The target is a PTS EIIB type-3 domain-containing protein from the Terrabacteria group, possibly a single domain of it.

Target sequence: MNILLVCAAGLSTSLLVNKMKASLTEEQKGWRIEAHPIAETADFINDFDVILLGPQVGHKLNAVKKDFESYNKPIAVINPVDYGMGRGKEVVEFAAKLYREQ

Starting minibinder: NSENLSLVRSFLEKQGEKNGLSEKTIDETISLLDKYGVTDEHFKELMEEAGEDVDLSNISKIDLMYFVLNLINKAKEDVDGEKLYLKVSSIFFQ

A model of the two together, with the target as the first chain:
């Protein structure tokens, strides 16, 4: 399963991505986790299964869903507490749940 | 104002010049970090976890707030994350 984080570039995004990668279990080996700016979503969305917005761009959720609805991929905003605390495992589990429940 | 937080304070002062963090906000943040047992060692470890490619020249105020949350979570496990988020947010955006 491949997870795309769509957010503003920054220190907290890099920390979260690295903590998410570090949390991957042996069964999740080979999962891709990448962060890209929201403006580049169209360039990357085909390569990923789940789209997560950072809370800094959470107000754009409805616009992103509308723009990419034809891709039939789950799009959601990361919980700002999990994002800020760097709860990588919890964010990976959130993405996995979205993928299972689509 | 702990001597164990001198690097963290210097970091916040440098970044705060760019995004308008007041000395009061920095003092309150350092006091909170000290309360949770955060040290410069936690800061060094967290910066290593962020990686070499992080652009430190353009760190936003909200990104600094998230970094402070990360530091506290690194130093102290079983914190109430929702309560901590509100506390740090109130210091940064008062």
């Amino acid at each position: 399963m491949n997870i795309l984080l769509v957010c503003a570039a920054g220190l907290s995004t890099s920390l979260l991505v690295n903590k998410m990668k570090a949390s991957l279990t042996e069964e999740q080996k080979g999962w891709r986790i990448e962060a890209h700016p929201i403006a580049e979503t169209a360039d990357f969305i085909n390569d990923f299964d789940v789209i997560l917005l950072g809370p800094q761009v959470g107000h754009k959720l409805n616009a992103v869903k509308k723009d990419f609805e034809s891709y039939n991929k789950p799009i959601a905003v990361i919980n700002p507490v999990d994002y800020g605390m760097g709860r990588g495992k919890e964010v990976v589990e959130f993405a996995a749940k979205l993928y299972r429940e689509q | 104002n702990s001597e164990n937080l001198s690097l963290v304070r210097s970091f916040l002062e440098k970044q705060g010049e760019k995004n308008g963090l007041s000395e009061k906000t920095i003092d309150e943040t350092i006091s909170l970090l000290d309360k949770y047992g955060v040290t410069d060692e936690h800061f060094k470890e967290l910066m290593e976890e962020a990686g070499e490619d992080v652009d430190l020249s353009n760190i936003s105020k909200i990104d600094l707030m998230y970094f402070v949350l990360n530091l506290i979570n690194k130093a102290k496990e079983d914190v109430d994350g929702e309560k901590l988020y509100l506390k740090v947010s109130s210091i940064f955006f008062q």

All structures and binding effects here are computed, and only experiments could confirm them.

The first trial changed the binder's glutamate 49 to lysine and tyrosine 85 to tryptophan, and predicted affinity decreased sharply. Glu49, in helix 3, had formed a salt bridge with the target's Lys19. Lysine kept a backbone hydrogen bond to the target's Asn18 but replaced that bridge with a pairing of like charges. In helix 5, Trp85 still lay against the target's Val81 but lost Pro80. Either loss could have contributed.

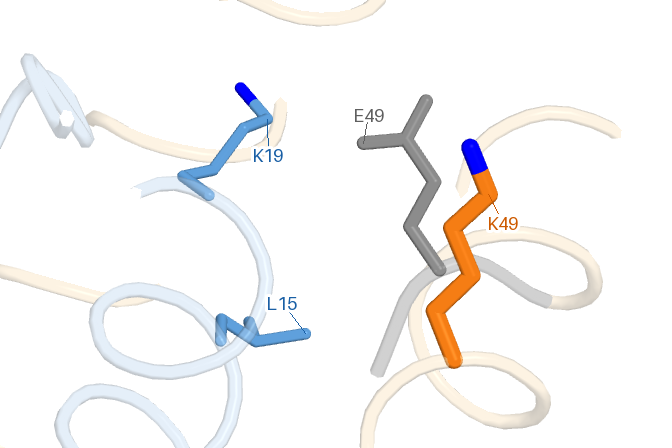
Glutamate 49 to lysine near the target's Leu15 and Lys19, with the old side chain gray, the new one orange and target residues blue. In every panel, a dashed line is a polar contact in that particular model; the text counts only contacts that most of the models share.

Changing aspartate 63 to leucine and glycine 81 to methionine was computed to be strongly unfavorable. Asp63, in helix 4, had hydrogen-bonded to the target's Ser12 and to the backbone of Leu11 and Ser12, which a leucine side chain cannot do. Gly81, in helix 5, had only grazed the target's Val81, Met85 and Arg87, and methionine added bulk there. The variant could not be placed reliably on the target, so its contacts were unknown.

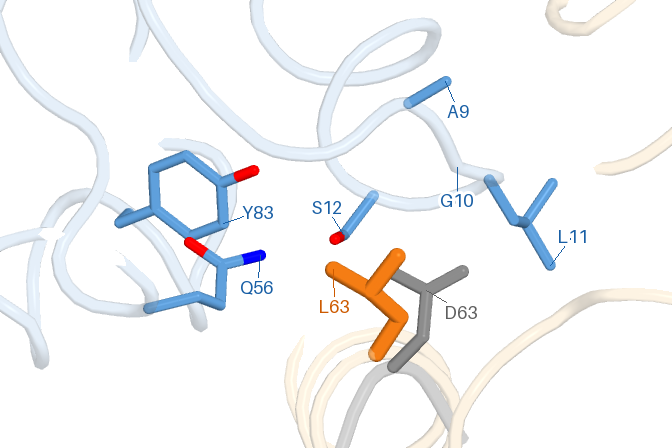
Aspartate 63 to leucine, laid onto the earlier design's pose, near the target's Gly10, Leu11 and Ser12.

The next trial changed tyrosine 66 to asparagine, with a positive predicted effect. From helix 4, the ring had spread over the target's Ser12, Pro55, Gln56, Tyr83 and Gly84. Asparagine kept the Gly84 contact and hydrogen-bonded to Ser12, while the binder's Ile62 gained contact with Gln56. The binder's Asp63 lost its bond to the Leu11 backbone, and Phe67 and Leu84 lost some packing, yet a compact polar group apparently suited this spot better than a ring. This design became the reference.

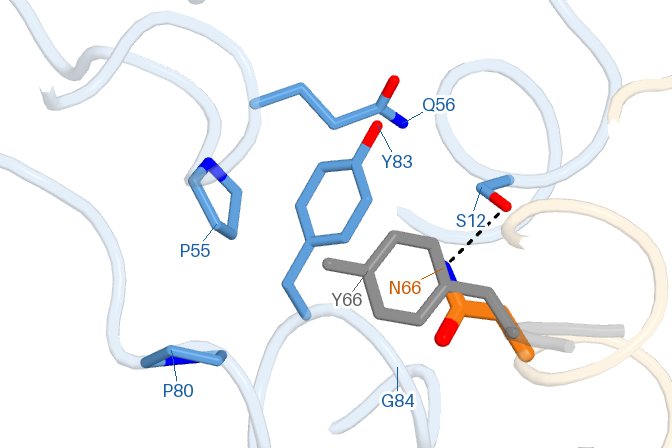
Tyrosine 66 to asparagine among the target's Ser12, Pro55, Gln56, Tyr83 and Gly84.

Predicted affinity stayed about the same when isoleucine 59 was changed to valine. Both versions of this loop residue only brushed the target's Leu11, so removing a methyl group probably cost little. The reference kept isoleucine.

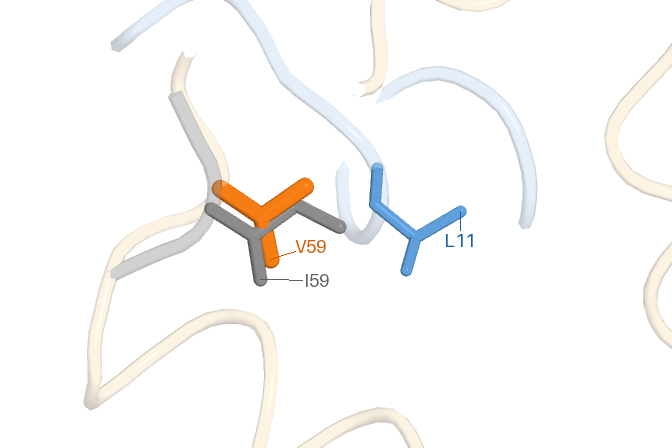
Isoleucine 59 to valine beside the target's Leu11.

Leucine 46 to methionine, together with glutamate 49 to aspartate, had a large negative predicted effect. Met46, in helix 3, rested on the target's Leu15 as leucine had. Asp49 kept the negative charge and the backbone bond to the target's Asn18 but lost the salt bridge to Lys19, presumably for lack of reach. Extra packing by the binder's Asn70 and Leu84 did not compensate, and the changes, whose separate effects were unknown, were dropped.

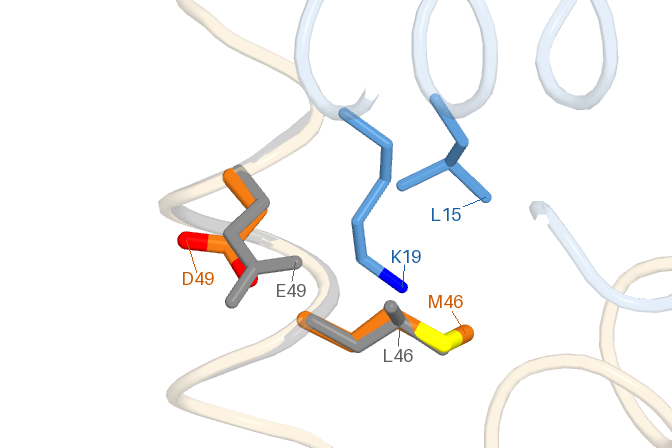
Glutamate 49 to aspartate and leucine 46 to methionine, with the target's Leu15 and Lys19.

Changing phenylalanine 67 to valine was computed to be unfavorable. Both side chains reached the target's Leu11 from helix 4, and the binder's Asn66 gained packing against Ser12. No lost contact explained the result, although valine offers less nonpolar surface and is less suited to a helix.

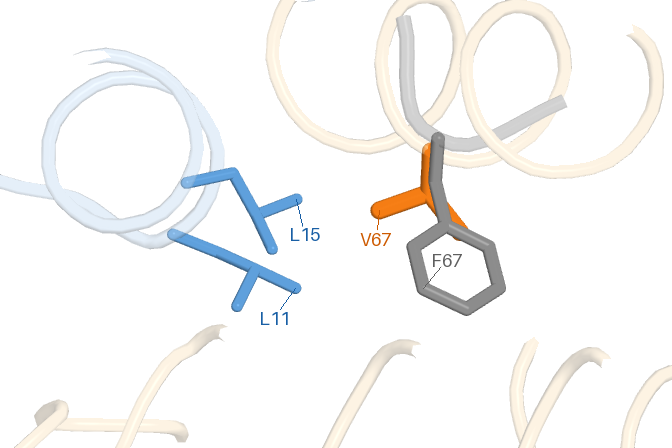
Phenylalanine 67 to valine near the target's Leu11 and Leu15.

With leucine 69 changed to phenylalanine and asparagine 70 to aspartate, predicted affinity decreased steeply. These helix 4 neighbors had met the target's Gly84 and Met85, Leu69 by packing on both and Asn70 by bonding to the Gly84 backbone and touching Met85. Aspartate cannot normally donate a hydrogen bond, and phenylalanine needs more room. No dependable bound arrangement emerged, so either explanation remained a guess.

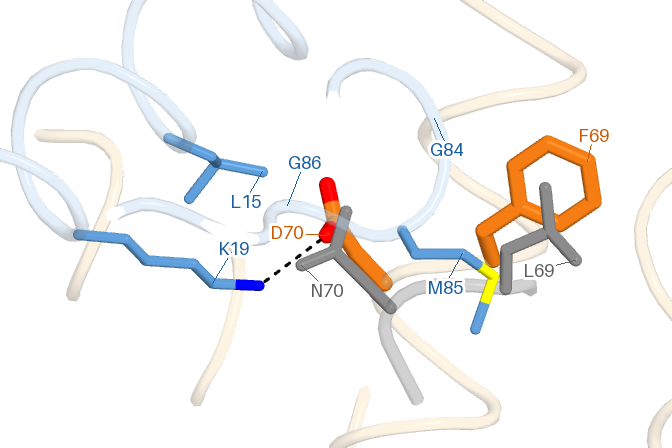
Asparagine 70 to aspartate and leucine 69 to phenylalanine near the target's Gly84, Met85 and Gly86.

Serine 31 to glutamate was computed to be essentially neutral. This helix 2 position made no lasting contact with the target in either form, leaving the new charge without an evident partner. Serine was retained.

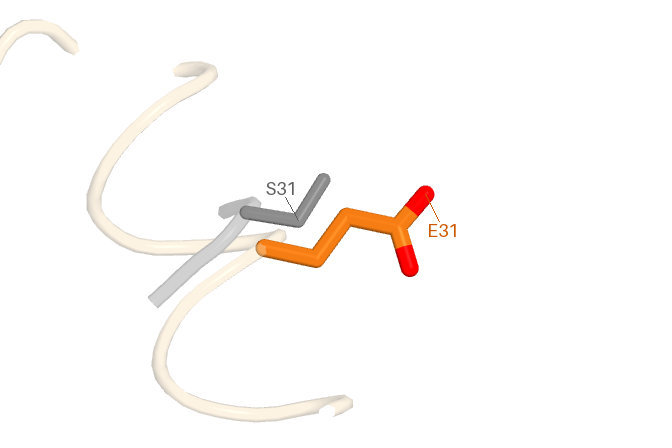
Serine 31 to glutamate, with no target residue close enough to be drawn.

When asparagine 70 was changed to arginine, the predicted effect was negative. The longer side chain hydrogen-bonded to the target backbone at Ser12, Tyr83 and Gly84, and lay against Ser12, Leu15 and Met85. However, the binder's Glu49 lost its salt bridge with the target's Lys19. That loss, or the cost of partly burying a charge, may have outweighed the added contacts.

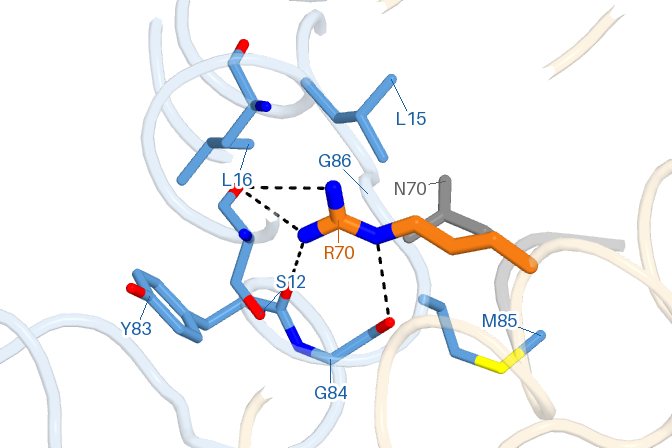
Asparagine 70 to arginine among the target's Ser12, Leu15, Tyr83, Gly84 and Met85.

Aspartate 63 to leucine and glycine 81 to methionine were tried again, now on the reference carrying Asn66, and predicted affinity decreased greatly. Here Asp63 had bonded to both the side chain and the backbone of the target's Ser12, while Gly81 remained marginal. Once more the binder found no reliable placement. Losing a polar anchor was a plausible cause, but the effect of methionine could not be separated from it.

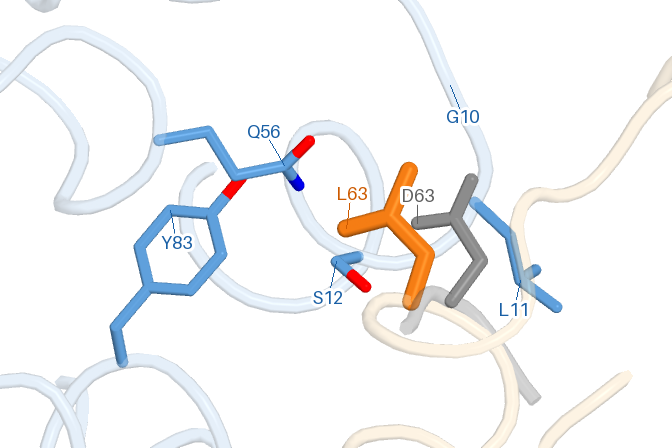
Aspartate 63 to leucine, overlaid on the earlier design's pose, beside the target's Leu11 and Ser12.

A trial changing phenylalanine 11 to isoleucine and leucine 84 to tyrosine was computed to be unfavorable. The binder's Phe11, in helix 1, had lightly touched the target's Leu11, and its Leu84, in helix 5, had lightly touched Met85. Neither replacement held a steady contact, though the binder's Asn66 and Asn70 gained some packing. Such faint losses explained little, and packing within the binder may also have mattered.

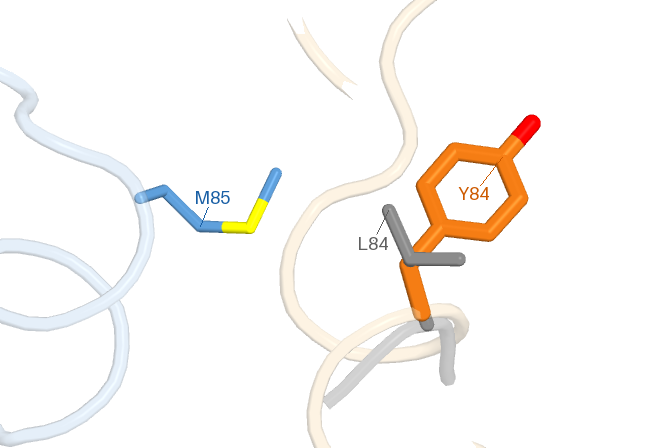
Leucine 84 to tyrosine near the target's Met85.

Predicted affinity increased when isoleucine 62 was changed to tyrosine and asparagine 70 to methionine. Tyr62, in helix 4, kept the contact with the target's Gln56 and extended to Tyr83. Met70 gave up the hydrogen bond to Gly84 but fitted against the target's Ser12, Leu15, Gly84, Met85 and Gly86, a surface that plausibly suited a flexible nonpolar chain. The binder's Ile59 settled on Leu11 and Asp63 on Gly10, while Asn66 traded its Ser12 hydrogen bond for packing. Neither change could be credited alone, and both entered the reference.

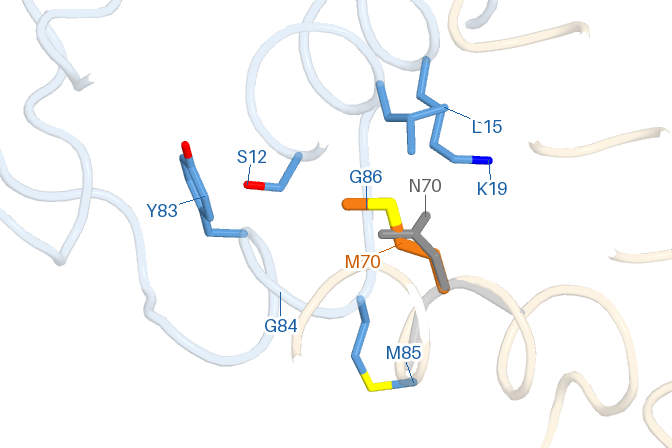
Asparagine 70 to methionine among the target's Ser12, Leu15, Gly84, Met85 and Gly86.

Leucine 46 to valine with asparagine 66 to phenylalanine was computed to be highly unfavorable. Val46 still touched the target's Leu15. Phe66 left Ser12 and lay on Pro55, Tyr83 and Gly84, while the binder's Tyr62 lost Tyr83, Asp63 lost Gly10 and Met70 lost Gly84. The ring may have crowded its neighbors, in keeping with the earlier gain from removing Tyr66, though the smaller valine could have shared responsibility.

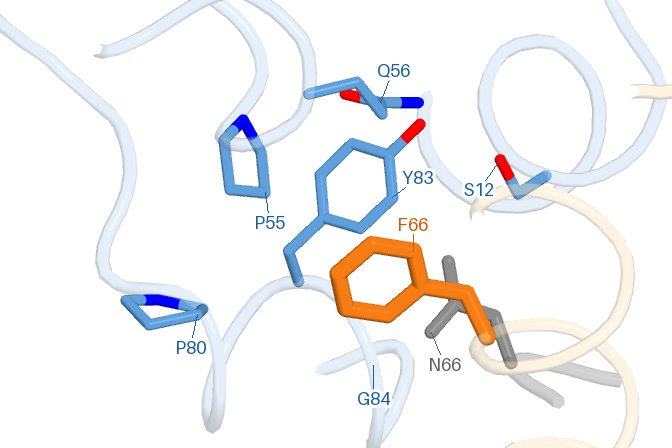
Asparagine 66 to phenylalanine near the target's Ser12, Pro55, Tyr83 and Gly84.

The predicted effect of changing methionine 70 to glutamate and leucine 84 to glutamine was strongly negative. Glu70 gained a salt bridge with the target's Lys19 and still touched Leu15, Met85 and Gly86, but lost Ser12 and Gly84. The binder's Gln84 lost the contact that leucine had made with Met85. Both changes put polar groups by nonpolar surface, a likely cost that the new bridge did not repay.

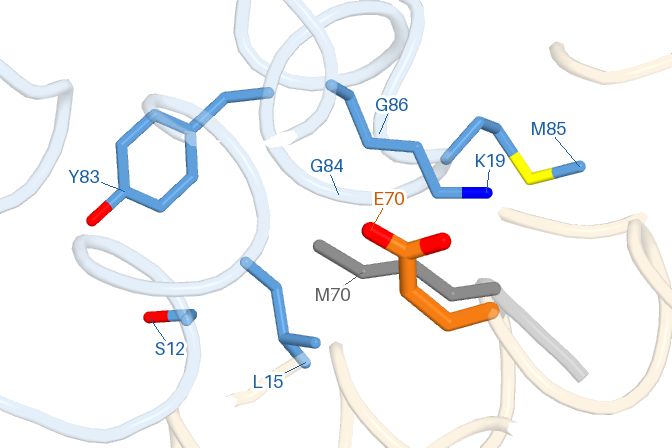
Methionine 70 to glutamate near the target's Leu15, Lys19 and Met85.

Changing glutamate 49 and methionine 70 both to glutamine decreased predicted affinity. Uncharged Gln49 kept the backbone bond to the target's Asn18 but had no salt bridge with Lys19. Gln70 bonded to the Gly84 backbone and lost its packing on Ser12. The binder's Asn66 regained its Ser12 hydrogen bond, but Ile59 came away from Leu11 and Phe67 from Leu15. The added hydrogen bonds seemed a poor exchange for the lost charge pair and packing.

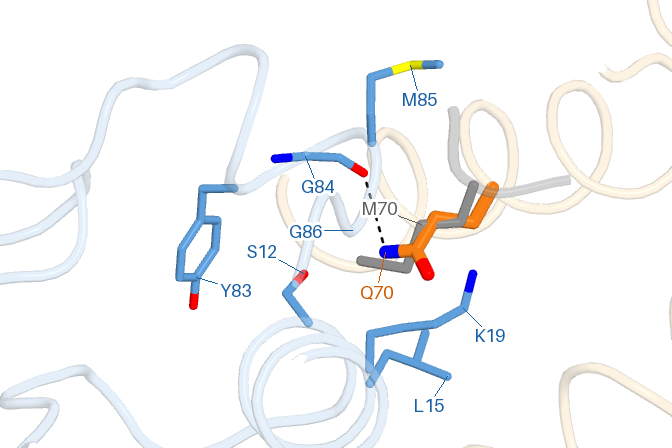
Methionine 70 to glutamine near the target's Ser12, Leu15, Gly84 and Met85.

Valine 54 to isoleucine and asparagine 66 to glutamine together had a large negative predicted effect. In its loop, Ile54 met the target's Leu11 as valine had. Gln66 hydrogen-bonded to Ser12 and touched Tyr83 and Gly84, while the binder's Asp63 lost Gly10. The contacts did not account for so large a drop, although each change added a carbon where space may have been tight.

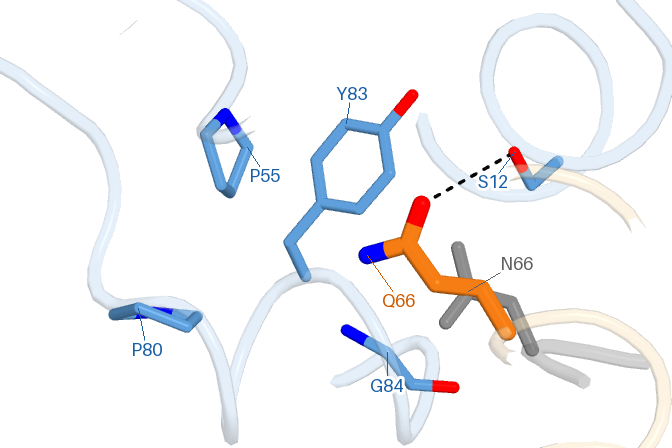
Asparagine 66 to glutamine near the target's Ser12, Tyr83 and Gly84.

Predicted affinity decreased sharply when leucine 46 was changed to phenylalanine. The ring still met the target's Leu15, but the binder's Ala50 and Phe67 lost their contacts with that residue, and Glu49 lost its backbone bond to Asn18. A regained hydrogen bond from Asn66 to the target's Ser12 did not offset this. The ring probably fitted poorly and held its neighbors off the surface.

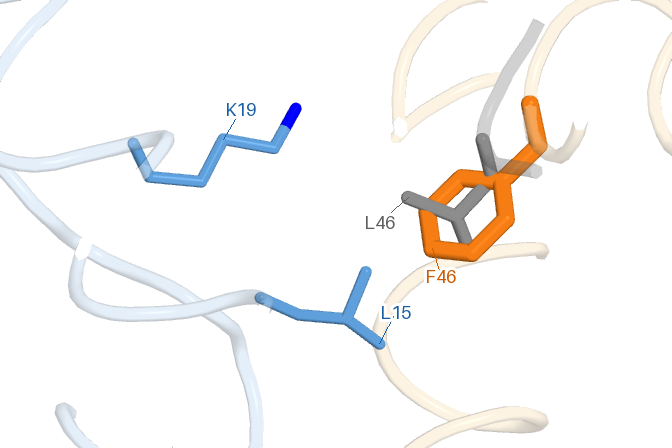
Leucine 46 to phenylalanine beside the target's Leu15 and Lys19.

Isoleucine 30 to valine with asparagine 66 to alanine was computed to be unfavorable. Position 30, in helix 2, had no stable target contact before or after. Ala66 kept the target's Gly84 but lost Ser12, and the binder's Asp63 lost Gly10. Alanine may have been too small, though an effect of Val30 on the binder's fold could not be excluded.

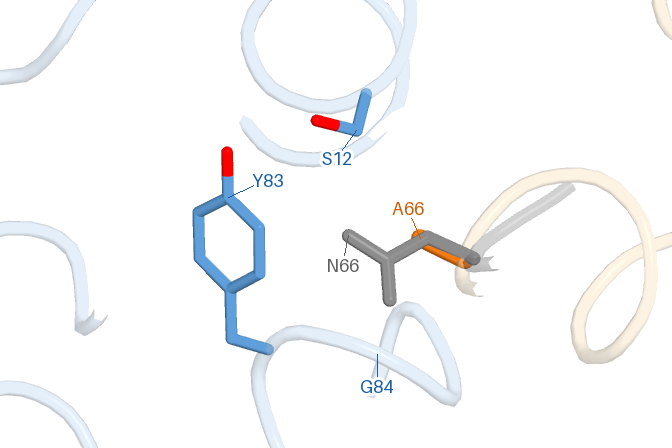
Asparagine 66 to alanine near the target's Ser12, Tyr83 and Gly84.

The best design overall carried tyrosine 66 to asparagine, isoleucine 62 to tyrosine and asparagine 70 to methionine. Its predicted affinity was far higher than that of the starting design, and its interface was modelled with confidence.

Final sequence: NSENLSLVRSFLEKQGEKNGLSEKTIDETISLLDKYGVTDEHFKELMEEAGEDVDLSNISKYDLMNFVLMLINKAKEDVDGEKLYLKVSSIFFQ

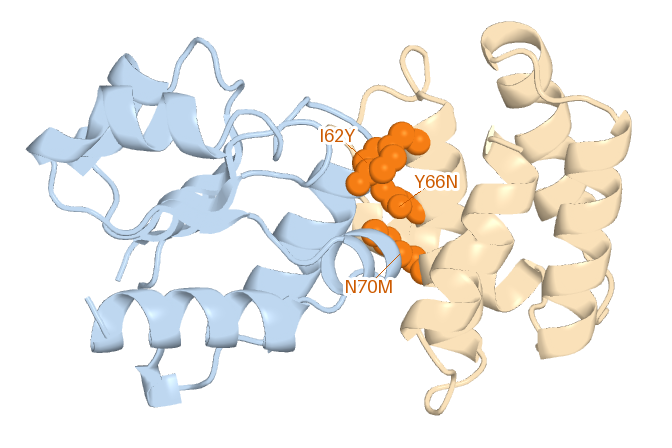
The final complex, with the target pale blue, the binder pale orange and the side chains that differ from the start as orange spheres.

The predictions favor a binder that covers the target's Leu11 and Leu15 with well-fitted nonpolar side chains, here Leu46, Ala50, Val54, Ile59 and Phe67. Helix 4 carried much of the interface, with aromatic Tyr62 against the target's Gln56 and Tyr83, compact Asn66 against Ser12 and Gly84, and flexible Met70 spanning Leu15 and the stretch from Gly84 to Gly86. The binder's Leu69, Asn73 and Leu84 surrounded the target's Met85, with Asn73 bonding to its backbone, and Tyr85 covered Pro80 and Val81.

The predictions also favor keeping the binder's Asp63 to hydrogen-bond with the target's Ser12, and Glu49, which had the charge and length to reach Lys19, although both were only replaced alongside other changes. They argue against a ring at binder position 46 or 66, a small side chain at 67 and a charge at 70. Additional contacts or a new salt bridge were not enough for a predicted gain when existing ones were lost in exchange.